Engineer: The target is an integrase DNA-binding domain-containing protein from Alcanivorax.

Target sequence, possibly a single domain: MALTSADVRNAEPLKKDYKLRDDKGLYLLVEANGNRTWKFSYRFDGRSKVITLGPCPEVTLAFARQLRDEARELIADGTDPLTRCEKREVFSPSVETFEAVARD

Starting nanobody, numbered sequentially along the chain: EVQLVESGGGLVQPGGSLTLSCAASGFTVSNTWMAWYRQAPGKKRELVAGIGLTGRTAYMDSVKGRFTISRDNAKNSVYLQMNSLRAEDTAVYYCARWAPDPELGALTTHWGQGTLVTVSS

The predicted pose of the binder on its target:
Amino acid sequence: MALTSADVRNAEPLKKDYKLRDDKGLYLLVEANGNRTWKFSYRFDGRSKVITLGPCPEVTLAFARQLRDEARELIADGTDPLTRCEKREVFSPSVETFEAVARD
Amino acid sequence: EVQLVESGGGLVQPGGSLTLSCAASGFTVSNTWMAWYRQAPGKKRELVAGIGLTGRTAYMDSVKGRFTISRDNAKNSVYLQMNSLRAEDTAVYYCARWAPDPELGALTTHWGQGTLVTVSS
């Protein structure tokens, strides 16, 4: 059921939006307006979620699959790929130091 | 502030090699998906190579075996080694960062300024 590069090239807009499914939650959304967008559907913490990976054809099938596979590895490790954000609010949490204290 | 600064472009003969560099600031390159795009005059920008969080790489078909994307986490930089250059590789090359945006539910793209590669005899 995996897509081919030809399937992606030949995906043309129709009167209604439709999806072309690859595997493991990856699909191409083909909108009636002509936009084509890679999406990844997954579950995390009991919720169904969808992340938009990027536009077709600028993101290729091969790259969309790479993004899907890496997102799946994050999910398997307990990390939501959508919340892996680089907006840094930097503060040093101070310090809790565990010490092996003989005195207690 | 996210910044991406490309360097290493220039004029090179067919069959030659160049190494492009992308110095990143405002984020850690190992925590995001990084890519190189290129845009030739009059053409759409196209994805050339990408490297993911786990180090997996992907390439467009016409550059496989000739181009290598890599990452140096200590220097917070991404590289594109380009070998066996051809005239059709002439383009402005852009470093790009893809990061999740929880508010949009999407990956967003941040672009560098680009570096010109000209392959000509």
């Amino acid at each position: 059921m995996a897509l081919t590069s030809a399937d992606v090239r030949n995906a043309e807009p129709l009167k209604k939006d439709y999806k072309l499914r690859d595997d493991k939650g990856l699909y191409l959304l083909v909108e009636a307006n002509g936009n084509r967008t890679w999406k990844f559907s997954y579950r995390f913490d009991g919720r169904s979620k969808v992340i938009t990976l990027g536009p077709c054809p600028e993101v290729t099938l091969a790259f969309a699959r790479q993004l899907r596979d890496e997102a799946r590895e994050l999910i398997a490790d307990g990390t939501d790929p959508l919340t892996r954000c680089e907006k840094r609010e930097v503060f040093s949490p101070s310090v809790e130091t565990f010490e092996a204290v003989a005195r207690d | 502030e996210v910044q991406l600064v490309e360097s290493g472009g220039g004029l090179v003969q067919p069959g030659g090699s160049l190494t492009l560099s992308c110095a990143a600031s405002g984020f850690t390159v190992s925590n995001t998906w990084m890519a190189w795009y290129r845009q030739a005059p009059g053409k759409k920008r196209e994805l050339v190579a990408g490297i993911g969080l786990t180090g997996r790489t992907a390439y467009m078909d016409s550059v496989k075996g000739r181009f290598t994307i890599s990452r140096d986490n200590a220097k917070n930089s991404v590289y594109l080694q380009m070998n066996s250059l051809r005239a059709e590789d002439t383009a402005v090359y852009y470093c790009a960062r893809w990061a999740p945006d929880p508010e949009l539910g999407a990956l967003t793209t941040h672009w560098g300024q680009g570096t010109l590669v000209t392959v000509s005899s």

Analyst: All structures and outcomes here are computed predictions, not laboratory measurements.

Engineer: What happens on changing the binder's proline 102 to phenylalanine, in CDR3?

Analyst: The candidate ranks lower than the starting design. Pro102 rests against the target's Cys85, while phenylalanine leaves the binder without a reliable predicted placement. The loop may need proline's rigidity or compactness, but there are no dependable new contacts to confirm that.

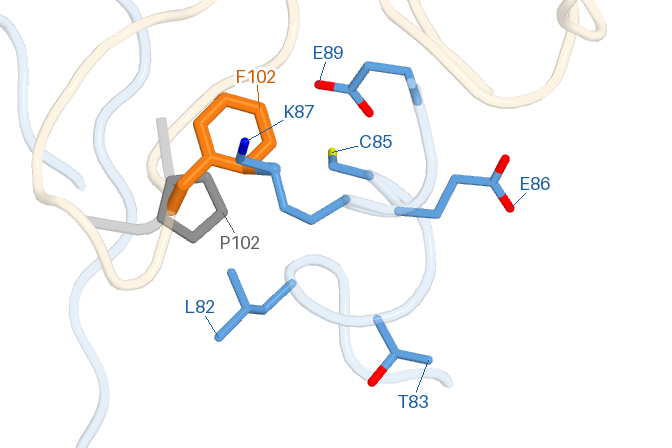
Proline 102 to phenylalanine, with the old side chain gray, the new one orange, and target residues including Leu82, Thr83 and Cys85 blue. Throughout, dashed lines are the polar contacts of just the one model drawn; the text counts only contacts that most of the models share.

Engineer: How about alanine 106 to leucine, in the same loop?

Analyst: It is predicted to bind worse. Ala106 lies against the target's Thr52, between binder residues Gly105 and Leu107, which both hydrogen-bond to that threonine backbone to backbone. Leucine may crowd this pairing, though the candidate's placement is too uncertain to tell.

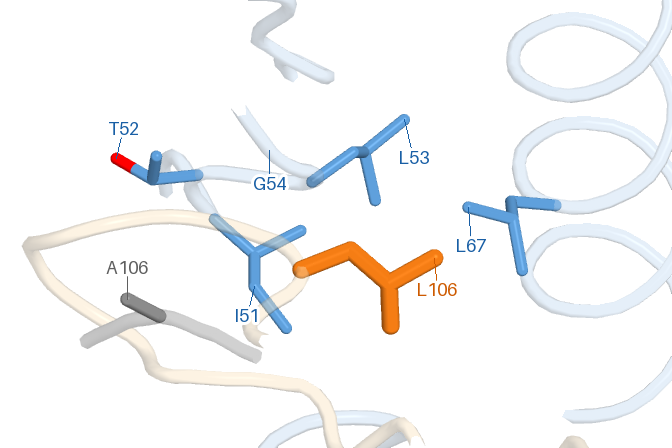
Alanine 106 to leucine, overlaid on the earlier pose, with target residues including Ile51, Thr52 and Leu53.

Engineer: And asparagine 31 to aspartate, in CDR1?

Analyst: That ranks about the same, so the starting design stays. Asn31 only grazes the target's Arg84, whereas Asp31 makes a backbone hydrogen bond with it. The binder also shifts, bringing its Pro100 against the target's Pro81, with no net advantage.

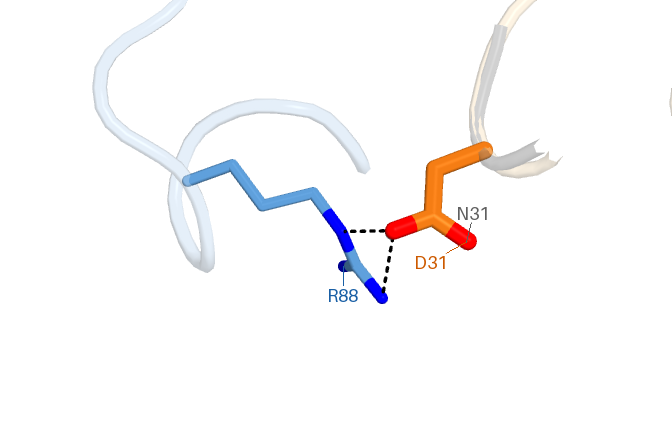
Asparagine 31 to aspartate, with the old binder overlaid on the new pose and the target's Arg88 drawn.

Engineer: What does alanine 106 to phenylalanine do?

Analyst: This candidate ranks lower. Alanine's fit against the target's Thr52 gives way to a complex with no trustworthy arrangement. Together with the leucine result, that suggests little room for bulk here.

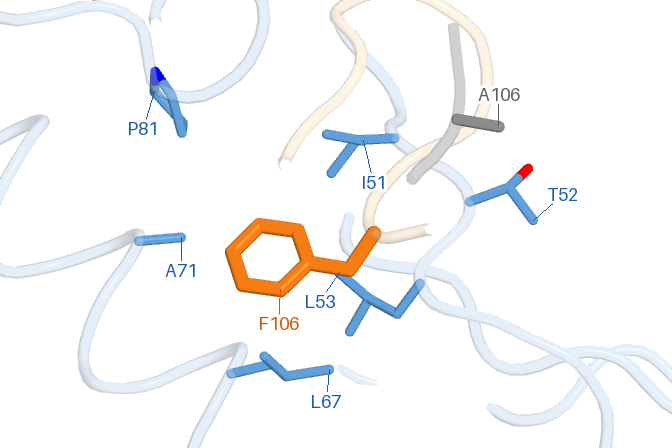
Alanine 106 to phenylalanine, overlaid on the earlier pose, with target residues including Thr52, Leu67 and Pro81.

Engineer: In CDR2, how does threonine 54 to valine fare?

Analyst: Predicted binding is essentially unchanged, and threonine stays. Thr54 hydrogen-bonds to the target's Glu70. Valine is similar in shape but lacks the hydroxyl, and it sits against Glu70 with a backbone hydrogen bond. The hydroxyl therefore seems dispensable.

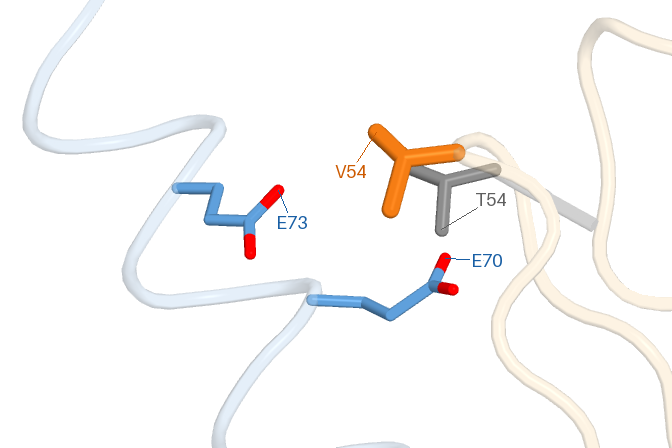
Threonine 54 to valine, beside the target's Glu70 and Glu73.

Engineer: What about tryptophan 98 to phenylalanine, in CDR3?

Analyst: It ranks far higher and becomes the best design so far. Trp98 touches the target's Val59 and Leu67, while Phe98 touches Val59 and Phe63. The binder's framework also engages: Tyr37 meets the target's Glu58 and hydrogen-bonds to its backbone, and Leu47 reaches the target's Thr60. The smaller ring plausibly fits this hydrophobic patch better, letting the framework settle closer.

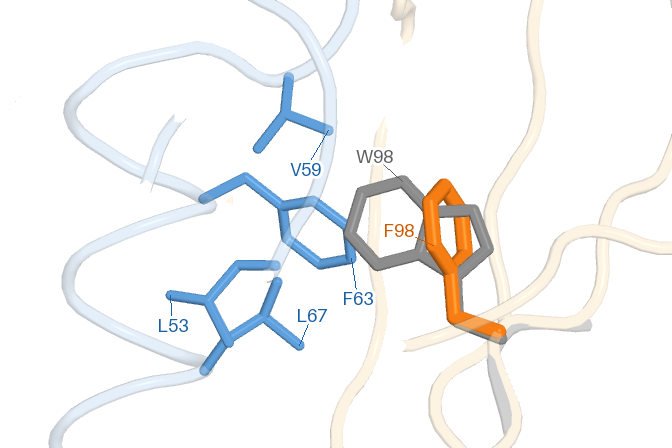
Tryptophan 98 to phenylalanine, among the target's Leu53, Val59, Phe63 and Leu67.

Engineer: With Phe98 carried forward, what comes of alanine 106 to glycine?

Analyst: The candidate is predicted to bind much more weakly. Where alanine sits against the target's Thr52, glycine only brushes Ile51, Thr52 and Leu82. The binder's Pro102 loses the target's Thr83, and its Arg56 moves its packing from the target's Gln66 to Glu70. Removing the methyl group probably leaves a gap and loosens the loop.

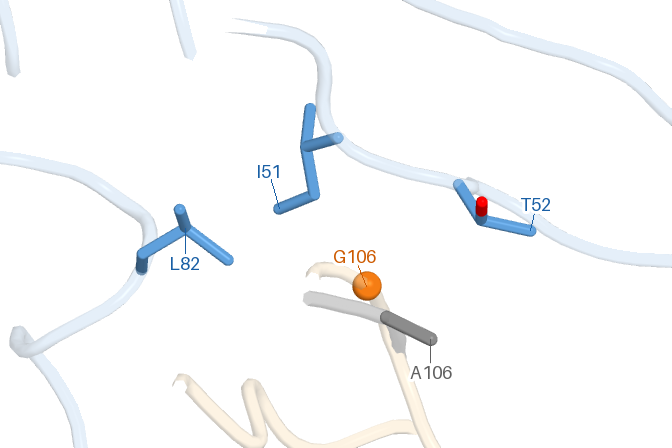
Alanine 106 to glycine, near the target's Ile51, Thr52 and Leu82.

Engineer: How does asparagine 31 to aspartate do on this background?

Analyst: It ranks level with the best design so far and is not kept. Asn31 now has a backbone hydrogen bond to the target's Arg84, which aspartate retains while adding a salt bridge. The cost of drawing the charges out of water may cancel their attraction.

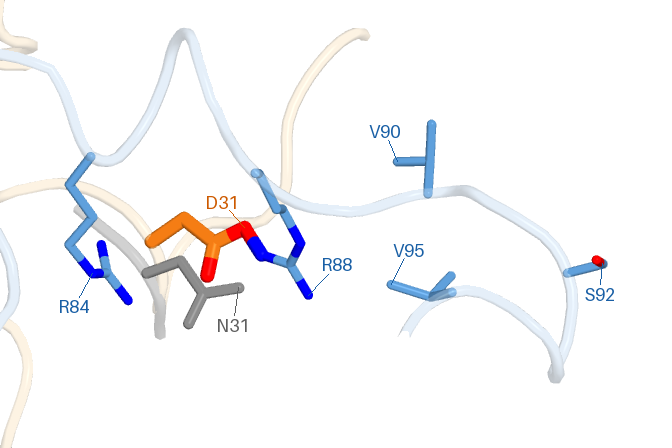
Asparagine 31 to aspartate, with target residues including Arg84 and Arg88.

Engineer: And the binder's leucine 53 to asparagine, in CDR2?

Analyst: Predicted binding is worse. The leucine lies against the target's Glu70, Leu74 and Arg84. Asparagine preserves only the backbone hydrogen bond to Glu70, although the binder's Thr54 now leans on that glutamate. A polar amide seems a poor substitute for a hydrophobic side chain covering the target's Leu74.

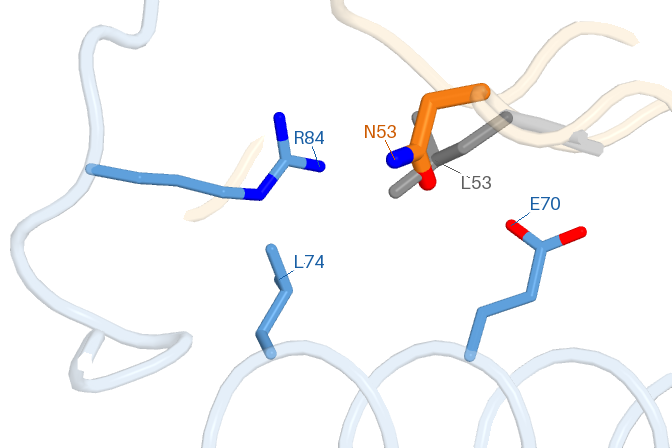
Leucine 53 to asparagine, facing the target's Glu70, Leu74 and Arg84.

Engineer: What is the effect of phenylalanine 98 to isoleucine?

Analyst: It ranks lower, so Phe98 stays. The ring reaches the target's Val59 and Phe63, but isoleucine holds no consistent contact. The binder also loses Tyr37's hydrogen bond to target Glu58, Leu47's contact with target Thr60 and Leu53's with target Arg84. In this setting, the shorter, branched side chain apparently fails to fill the patch.

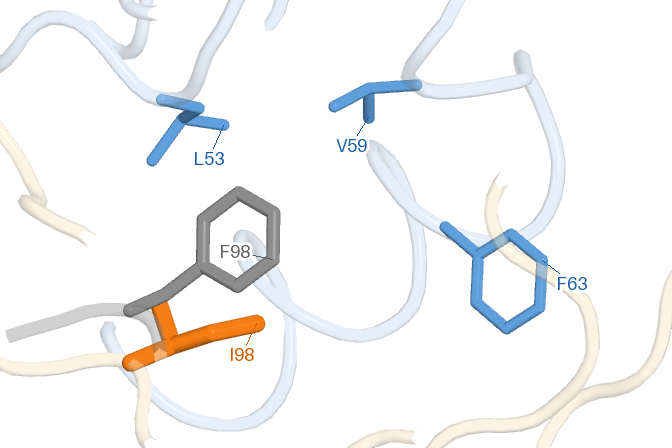
Phenylalanine 98 to isoleucine, with the target's Leu53, Val59 and Phe63.

Engineer: How about aspartate 101 to arginine, a charge reversal in CDR3?

Analyst: The ranking hardly moves, and aspartate remains. Asp101 scarcely meets the target's Leu82, while arginine lies against the target's Phe91, and the binder's Arg97 gains a salt bridge to the target's Glu89. Tolerating either charge suggests that this position contributes little.

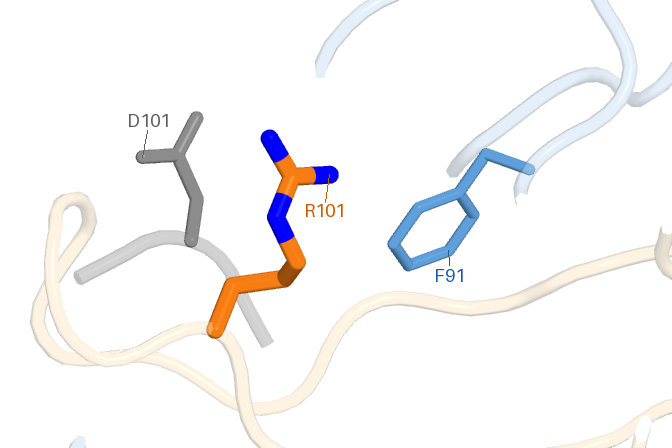
Aspartate 101 to arginine, next to the target's Phe91.

Engineer: Where does alanine 106 to serine land?

Analyst: It ranks far lower. Serine still touches the target's Thr52, but the binder's Leu107 loses the target's Ile51, and its Asn31 loses the backbone hydrogen bond to the target's Arg84. The binder's Arg56 gains contact with the target's Glu70. A hydroxyl may be hard to accommodate in this close fit. With larger, smaller and more polar residues all ranking lower, the position seems to need alanine's methyl group.

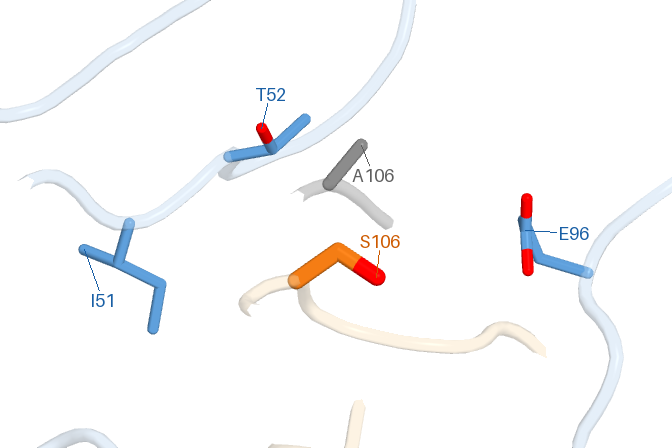
Alanine 106 to serine, with the target's Ile51, Thr52 and Glu96.

Engineer: What about threonine 32 to aspartate, in CDR1?

Analyst: This candidate is predicted to bind more tightly, making it the best design so far. Thr32 only skims the target's Arg84, whereas Asp32 forms a salt bridge with it. That charge pairing presumably outweighs the packing lost between binder Leu53 and target Arg84, and between binder Arg56 and target Gln66.

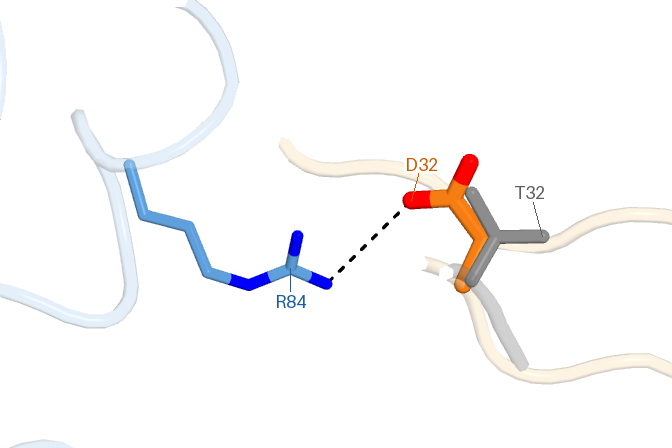
Threonine 32 to aspartate, beside the target's Arg84.

Engineer: Keeping Asp32 and Phe98, how does alanine 58 to leucine in CDR2 compare?

Analyst: It ranks higher and is carried forward. Both side chains touch Ala62 and Phe63 on the target's helix, but leucine probably covers that hydrophobic surface more fully. In the binder's framework, Arg45 gains a salt bridge to the target's Glu58 and Trp111 settles against the same residue, which may also help. The binder's Thr54 gives up its hydrogen bond to the target's Glu70.

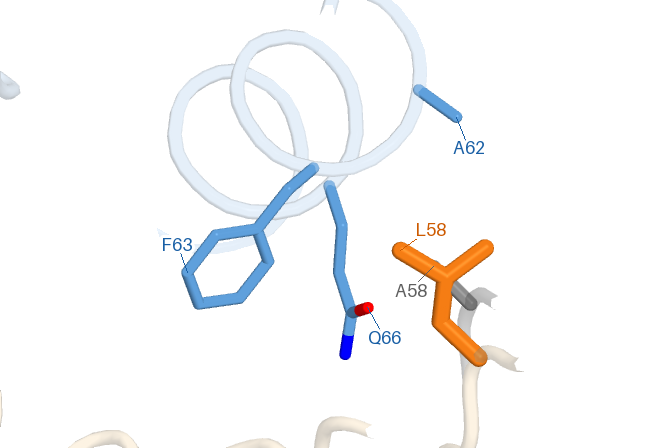
Alanine 58 to leucine, alongside the target's Ala62, Phe63 and Gln66.

Engineer: What follows from leucine 107 to histidine, in CDR3?

Analyst: Predicted binding is far weaker. Leu107 nestles among the target's Ile51, Leu53 and Leu67 and pairs with the backbone of Thr52. Histidine sustains none of this, and the binder shifts. Its Trp33 trades packing on target Glu70 for target Leu53 and its Thr54 engages Glu70, while its Asn31 and Arg45 lose their bonds to target Arg84 and Glu58, respectively. The polar ring seems unable to replace a hydrophobic anchor.

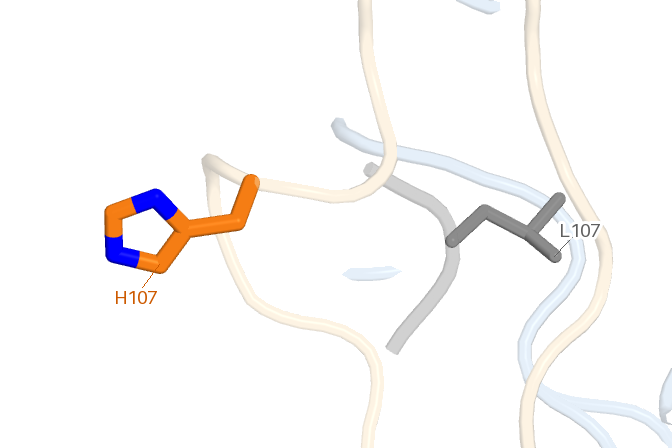
Leucine 107 to histidine, with the old binder overlaid on the new pose and no target residue near enough to draw.

Engineer: And phenylalanine 98 to isoleucine, now that the binder has Asp32 and Leu58?

Analyst: This time it ranks about the same, and Phe98 is retained. Isoleucine keeps the target's Phe63 but not Val59, and the binder's Arg45 and Trp111 let go of the target's Glu58. The same replacement ranks lower without Asp32 and Leu58, so those residues may together make the interface less dependent on the ring.

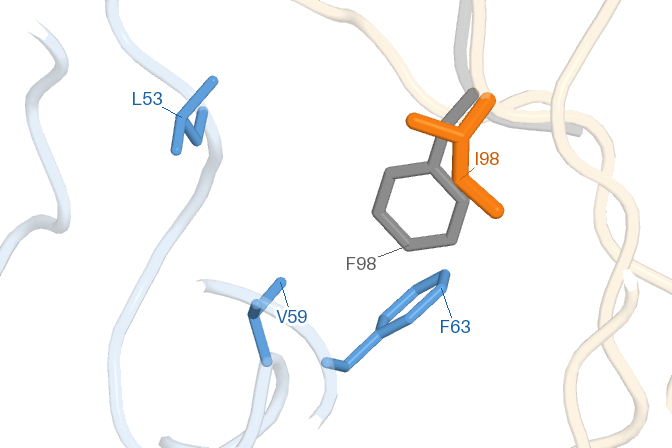
Phenylalanine 98 to isoleucine, near the target's Leu53, Val59 and Phe63.

Engineer: How does glycine 52 to lysine fare, in CDR2?

Analyst: It is predicted to bind far worse. Gly52 has only glancing contact with the target's Gln66 and Glu70, while lysine presses on both and hydrogen-bonds to Gln66. The binder's Leu53, Thr54 and Leu58 also gain contacts there, but its Arg56 loses a backbone hydrogen bond to Gln66 and a salt bridge to Glu70. Its Arg45 also loses the bridge to target Glu58. The long side chain seems to displace interactions worth more than those it adds.

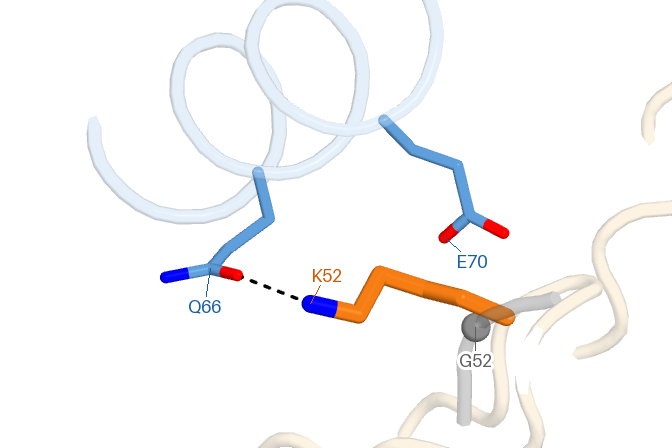
Glycine 52 to lysine, with the target's Gln66 and Glu70.

Engineer: Which design ranks highest overall?

Analyst: The one combining threonine 32 to aspartate, alanine 58 to leucine and tryptophan 98 to phenylalanine. It ranks far higher than the start, and its interface is predicted with confidence.

Its sequence: EVQLVESGGGLVQPGGSLTLSCAASGFTVSNDWMAWYRQAPGKKRELVAGIGLTGRTLYMDSVKGRFTISRDNAKNSVYLQMNSLRAEDTAVYYCARFAPDPELGALTTHWGQGTLVTVSS

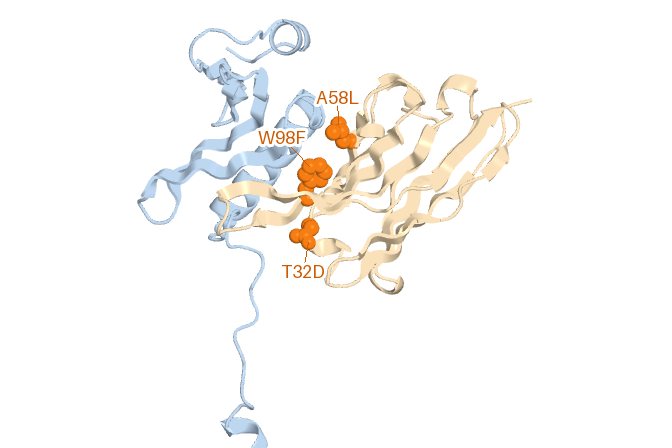
The whole final complex, with the target pale blue, the binder pale orange and the side chains that differ from the start as orange spheres.

Engineer: What does this target want from a binder?

Analyst: The predictions favor well-fitted hydrophobic side chains around the target's Phe63: phenylalanine at binder position 98 rather than tryptophan, and leucine at 58. Isoleucine at 98 holds level only in the more developed design. Along the target's strand, they favor backbone pairing with Thr52 through binder Gly105 and Leu107, with alanine between them and the leucine tucked against target Ile51, Leu53 and Leu67.

Polar contacts surround these patches. The binder's Trp33 and Arg56 engage the target's Glu70, with binder Leu53 covering target Leu74 nearby, while framework residues Tyr37, Arg45 and Trp111 gather at the target's Glu58. Aspartate is favored at binder position 32, although its salt bridge to target Arg84 is not among the final design's main contacts. The same charge at 31 brings no gain.

In the binder, the predictions argue against bulk, a hydroxyl or glycine at 106, polar replacements for the leucines at 53 and 107, phenylalanine for Pro102, and lysine for Gly52. An added contact does not by itself improve predicted binding, especially when it displaces others.